Client: What are we starting from, and how does it sit?

Consultant: The target is a repressor protein: MFPNAERYNHSTEYANKLVDRIGQTPAWIALRIGVTEKRMRYILAGSRTIKGDTTEILMSYAEQFCLESLAAEAKAAKDRARSKAATPASDV

The starting design is an 89-residue minibinder: MRLGIELVRRGLRDAQRVVRRLLASGEGGEQLRLIGESLRRDKRALRSRIRYYERRRRRGEISEEEEERYRRQLEELLRIHEEILRELA

Predicted complex (target, then binder):
């Protein structure tokens, strides 16, 4: 279950935590959530600067949902791997 | 790059399912309001993205076929956003 709709939290800190949980590069993630790698890096930085003007960059609802989904899948995959590793090492 | 559309589409359908659940239960009114605001902002961004690909086609940077493909994908996402917003109204 991936309940991104429960709380919209676009903070830069949260975006970085999600990316850390996913455990993949910004390029890998950007491809899967439909953004450019540059935008993904800006979301993680929280801003971009053009000609001295700094603009805050915050992830959208859809981007948050996608990052949460990828993070949940990464955790579920780790949990399944741990459960299978706990299965008897079939006798060798 | 077009692979990301599948996950975004899935995420929107999942959000729609959650919105319907919250509406049926009567819970999560503030969350429903926040989702609606985000969906409206995303619609504006999607429309801007469509215009961006039109300009690229005019400049010869992508073909008419490529622009049409991107436009159709983005319009599909727009329709899903509009569906959810109608249910929230």
């Amino acid at each position: 279950m991936f309940p991104n709709a429960e709380r919209y939290n676009h903070s830069t800190e949260y975006a970085n935590k999600l990316v850390d949980r996913i455990g993949q590069t910004p390029a890998w993630i950007a491809l899967r959530i439909g953004v450019t790698e540059k935008r993904m890096r800006y979301i993680l930085a929280g801003s971009r600067t053009i000609k001295g003007d700094t603009t805050e960059i915050l992830m959208s609802y859809a981007e948050q949902f996608c990052l949460e989904s990828l993070a949940a899948e990464a955790k579920a995959a780790k949990d399944r791997a741990r459960s299978k590793a706990a299965t008897p090492a079939s006798d060798v | 790059m077009r692979l990301g559309i599948e996950l975004v589409r899935r995420g929107l359908r999942d959000a729609q399912r959650v919105v319907r659940r919250l509406l049926a239960s009567g819970e999560g009114g503030e969350q429903l309001r926040l989702i609606g605001e985000s969906l409206r902002r995303d619609k504006r961004a999607l429309r801007s993205r469509i215009r961006y690909y039109e300009r690229r086609r005019r400049r010869g940077e992508i073909s008419e076929e490529e622009e049409e493909r991107y436009r159709r994908q983005l319009e599909e996402l727009l329709r899903i956003h509009e569906e959810i917003l109608r249910e929230l109204a």

All structures and binding outcomes here are computed, not measured. On the binder's first helix, L7 and V8 rest against target C66, D14 against target F65, and A15 against target Y61. On its second helix, Q31 meets target R7, I35 meets target Y61, and S38 lies against target Y8 while hydrogen-bonding to the target Y61 backbone.

Client: What happens with G11P and A15Y in the binder's first helix?

Consultant: The pair is predicted to weaken binding. G11 only grazes target F65 and A15 sits against target Y61, but the variant has no reliable pose. Proline may disrupt the helix, or tyrosine may need too much room.

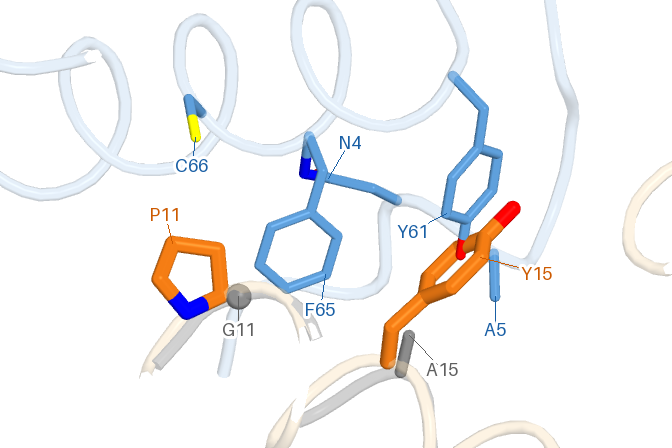
G11P and A15Y laid onto the earlier pose near target Y61, F65 and C66, with old side chains gray, new ones orange and target residues blue. Only one of the repeated predictions is pictured each time, with dashes for its possible hydrogen bonds; a bond that most other predictions lack is treated as absent in the text.

Client: What about M1S with D14V?

Consultant: Predicted affinity is essentially unchanged, so the parent sequence stays. The terminal residue loses a faint touch on target L31, and valine lies against target F65 as aspartate did, suggesting that the charge is dispensable.

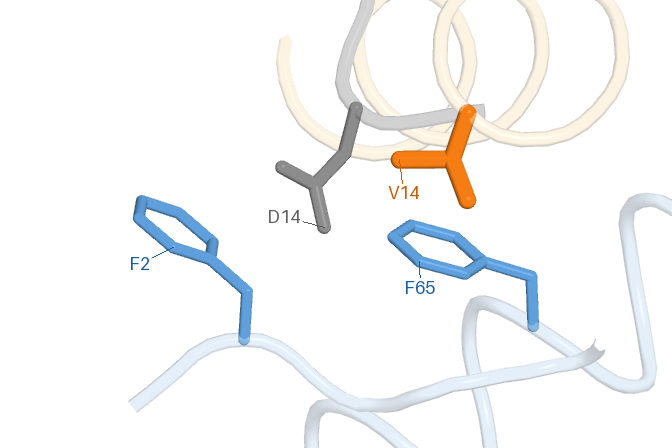
D14V with target F2 and F65.

Client: And D14E with A15Y?

Consultant: That variant underperforms in silico. Both mutations enlarge residues that lie against target rings, F65 and Y61 respectively. Crowding is plausible, though no trustworthy pose emerges to show it.

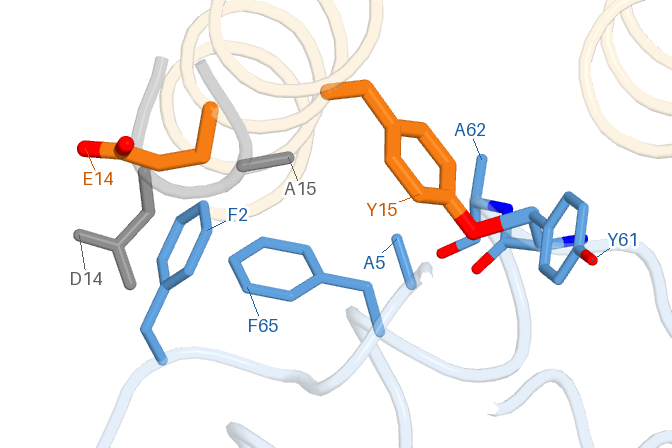
D14E and A15Y near target Y61, A62 and F65.

Client: How do L3F and R10P fare?

Consultant: They come out behind in the prediction. L3 has no stable target contact, and R10 just brushes target E73. The new pose is uncertain, but proline, lacking a backbone NH, could disturb the first helix.

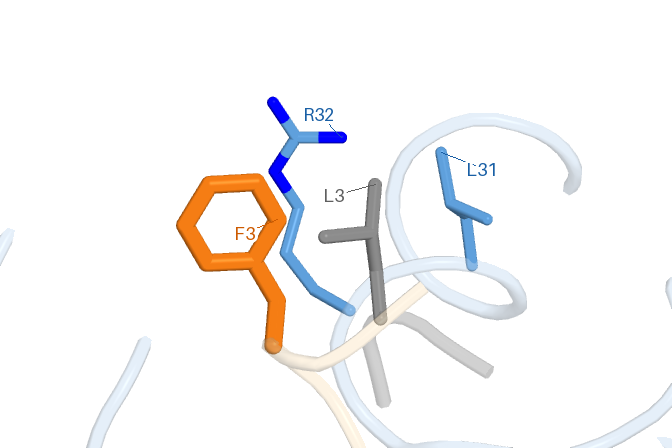
L3F near target L31 and R32.

Client: On the second helix, what do Q31D and S38Y do?

Consultant: Predicted affinity decreases, and the placement becomes unclear. Aspartate shortens the side chain that meets target R7, while tyrosine may not fit where serine nestles by target Y8 and Y61. Either could be responsible.

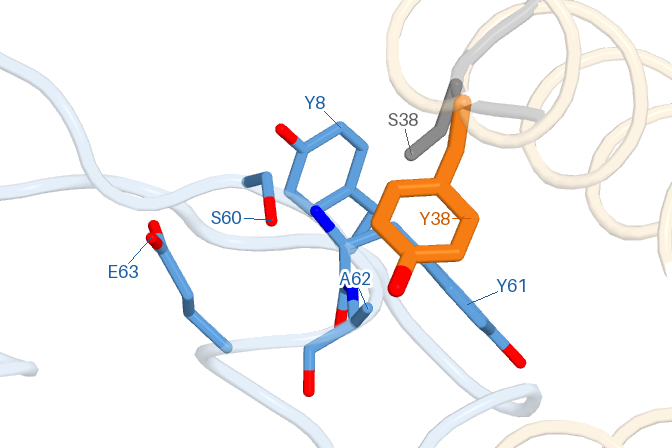
S38Y laid onto the earlier pose near target Y8, S60 and Y61.

Client: What about R10E with G11W?

Consultant: Together they are predicted to weaken binding, with no dependable pose. Glutamate would bring a like charge near target E73, and tryptophan may overfill the space glycine leaves beside target F65.

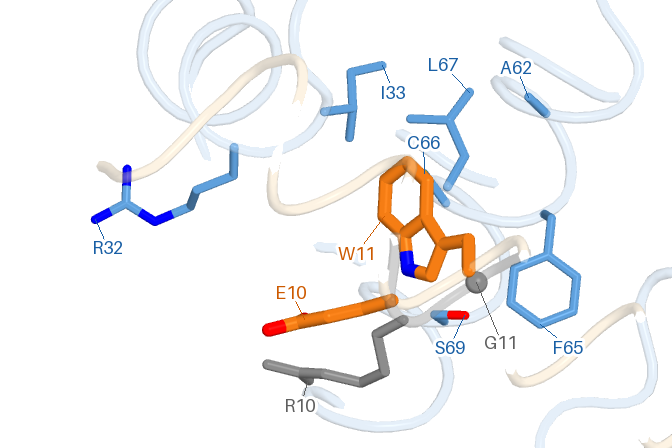
R10E and G11W laid onto the earlier pose near target F65, C66 and S69.

Client: And G11A with D14S?

Consultant: This variant outperforms in silico and becomes the parent sequence. Alanine packs against target F65, which glycine hardly reached, and serine keeps the contact that aspartate had with that ring. The added methyl group may both fill a gap and steady the helix.

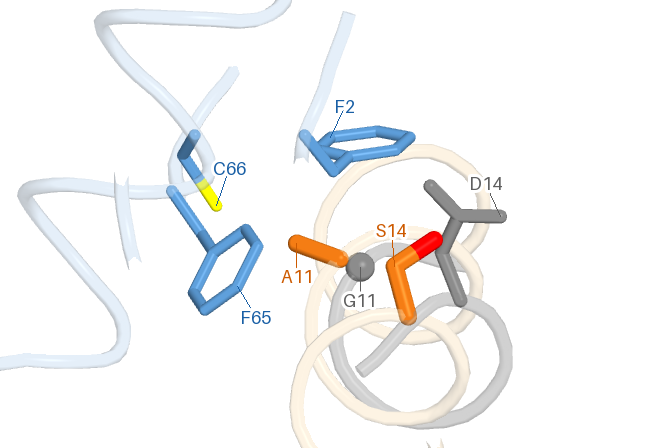
G11A and D14S with target F2, F65 and C66.

Client: What does the reversal A11G do, keeping S14?

Consultant: Predicted affinity decreases. Without the methyl group that met target F65, the binder has no convincing placement. This isolates alanine's contribution, and A11 stays.

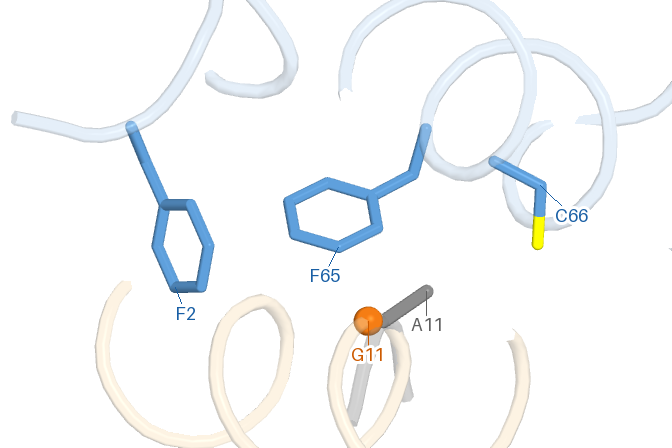
A11G near target F2, F65 and C66.

Client: What about Q16R, also in the first helix?

Consultant: It is predicted to strengthen binding greatly and joins the parent sequence. Neither side chain touches the target consistently, so its own contacts don't explain the result. Elsewhere, binder R10 gains packing on target F65, A11 reaches target A62, and S14 hydrogen-bonds to target Y61, while V8 loosens from target I33. The effect may be indirect, through how the helix sits.

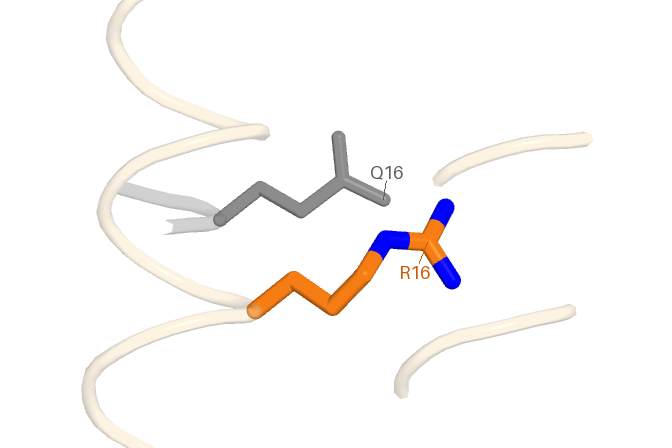
Q16R, with no target residue close enough to be drawn.

Client: How do V8L and S38N compare with that?

Consultant: They come out far behind in the prediction. V8 skims target I33 and C66, while S38 sits against target Y8 and S60 and bonds to the target Y61 backbone. Both replacements are larger and might crowd these sites, but the pose is unresolved.

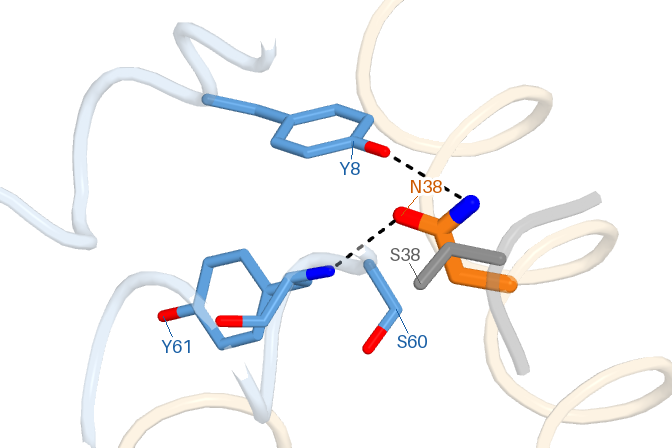
S38N near target Y8, S60 and Y61.

Client: And R49L, further along the second helix?

Consultant: Predicted affinity decreases sharply. Arginine hydrogen-bonds to the backbone of target G34, which leucine's side chain cannot do. The binder shifts, and leucine lands on target C66 and L70. That polar bond may help hold the parent's orientation.

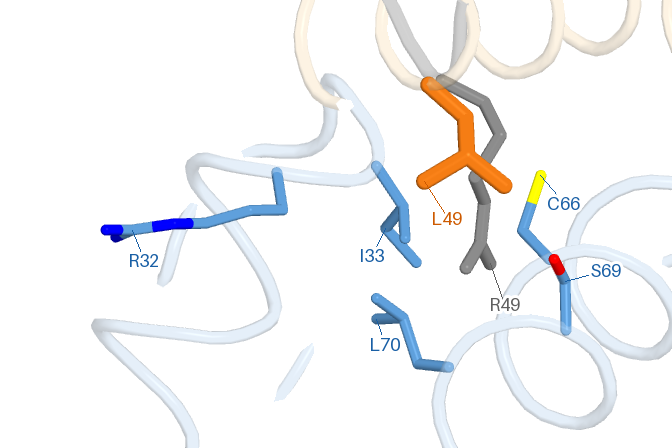
R49L near target I33, C66 and L70, with the old binder laid onto the new pose.

Client: What happens with V18I and Q31R?

Consultant: The variant underperforms badly in silico and lacks a credible pose. V18 rests on target E6, and Q31 now lies against target Y8, bonding to its backbone. Arginine could be repelled by nearby target R7, though isoleucine's extra bulk may also matter.

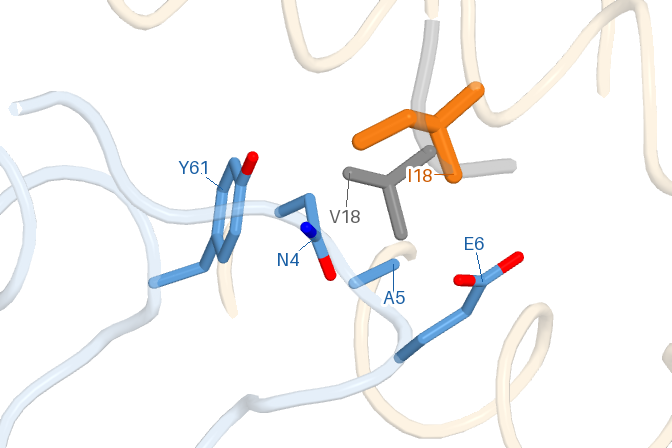
V18I near target N4, A5, E6 and Y61.

Client: And A15T alone?

Consultant: It is predicted to weaken binding greatly. Alanine sits against target Y61, and with threonine the placement is uncertain. A branched, polar side chain probably suits this close contact poorly, and it also favors helices less.

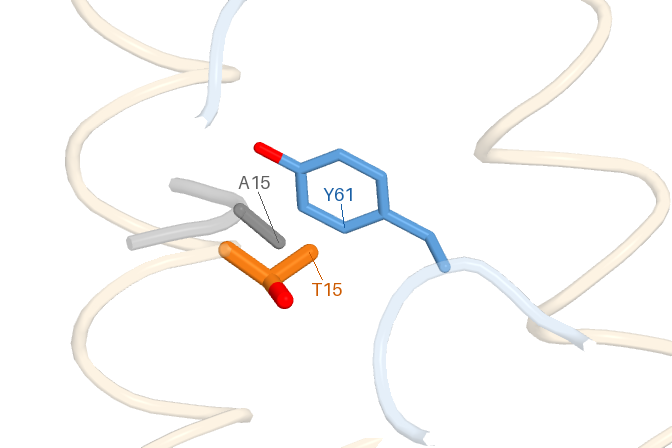
A15T beside target Y61.

Client: What about G4W with Q31E?

Consultant: The pair comes out ahead in the prediction, and both mutations enter the parent sequence. Glycine offered a backbone hydrogen bond, by now to target R32, whereas tryptophan spreads over target R32, I33 and G34. Glutamate keeps the bond to the target Y8 backbone and adds packing and a salt bridge with target R7. Binder R41 also gains a salt bridge with target E63, while L7 leaves target L70. Broader packing and charge pairing could both contribute.

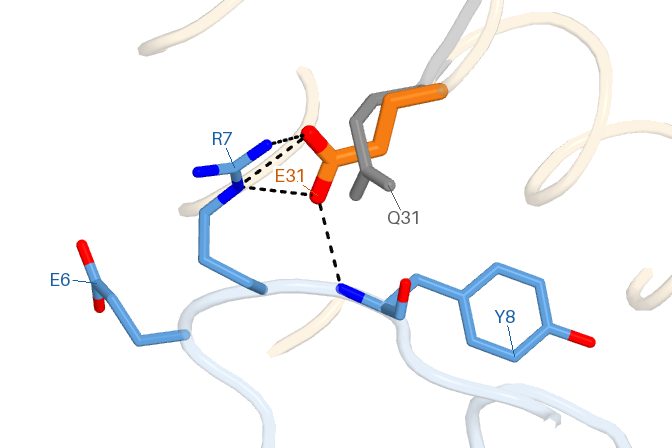
Q31E with target E6, R7 and Y8.

Client: And W4R with L34R?

Consultant: Predicted affinity decreases. R4 contacts target R32 and forms a salt bridge with target E73, but gives up tryptophan's packing on target I33 and G34. R34 lies on target Y8 as leucine did, while binder E31 loses packing on target R7. The new charge pair apparently doesn't compensate, though neither mutation is isolated.

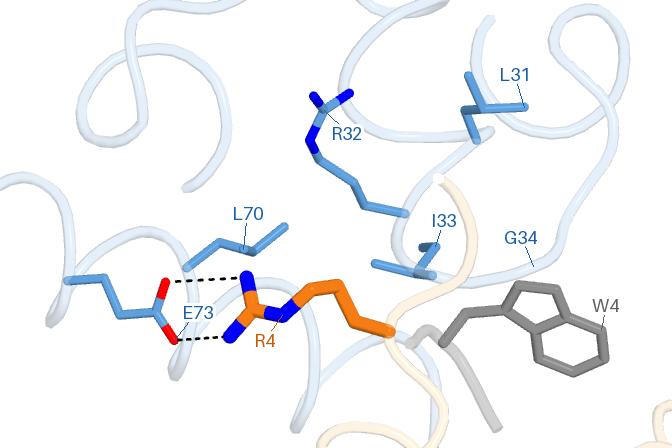
W4R among target R32, I33, G34 and E73.

Client: How about R10S with D42Y?

Consultant: They fall far behind in the prediction, with no settled pose. Serine would shorten the side chain covering target F65. Tyrosine removes a like charge near target E63, but replaces the aspartate that hydrogen-bonds to target S60. Either loss might matter.

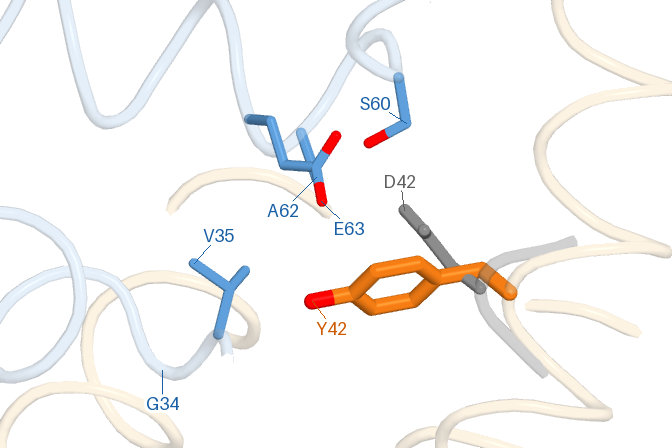
D42Y laid onto the earlier pose near target S60, A62 and E63.

Client: What does A11L do?

Consultant: It is predicted to weaken binding severely. Alanine fits against target A62 and F65, and leucine yields no reliable placement. Since glycine also underperforms, the space seems sized for about a methyl group.

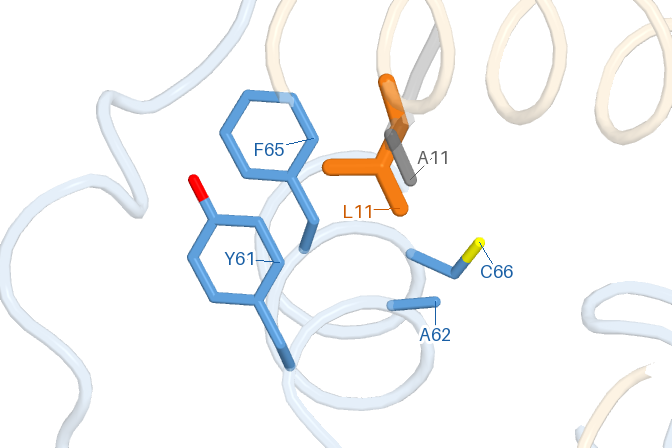
A11L near target Y61, A62, F65 and C66.

Client: And A11E with R41Y?

Consultant: Predicted affinity drops steeply, and the pose is doubtful. Glutamate would push bulk and charge into alanine's snug site. Tyrosine cannot keep R41's salt bridge to target E63, although it removes a like charge beside target R39.

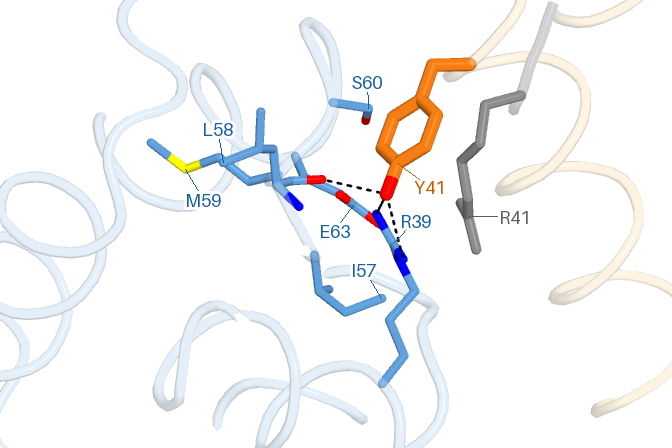
R41Y near target R39, S60 and E63.

Client: Which design is best overall?

Consultant: The one carrying G4W, G11A, D14S, Q16R and Q31E, which far outperforms the start in silico and has a confidently predicted interface: MRLWIELVRRALRSARRVVRRLLASGEGGEELRLIGESLRRDKRALRSRIRYYERRRRRGEISEEEEERYRRQLEELLRIHEEILRELA

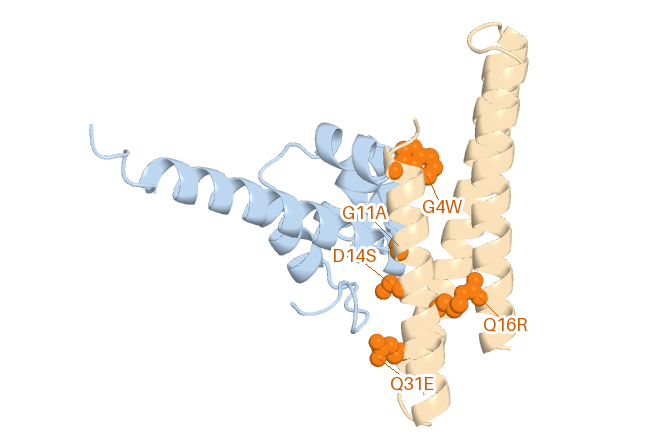
The final complex, with the target pale blue, the binder pale orange and side chains that differ from the start as orange spheres.

Client: So what does this target want from a binder?

Consultant: The predictions favor two helices with small residues at the closest contacts: alanine at binder positions 11 and 15, against target A62, F65 and Y61, and serine at 14 and 38, hydrogen-bonding to target Y61. Around them, W4 covers target R32 to G34, L7 meets target C66, R10 lies on target F65, and L34 and I35 meet target Y8.

Complementary polar groups complete the modelled interface: binder E31 with target R7, R17 and R21 with target E6, R41 with target E63, D42 with target S60, and R49 with the target G34 backbone. Arginine is also favored at binder position 16, for unclear reasons.

The clearest things to avoid in the binder, by these predictions, are glycine or leucine at 11, threonine at 15 and leucine at 49. Proline in the first helix and larger residues at 38 also look unfavorable, though that evidence comes only from paired mutations.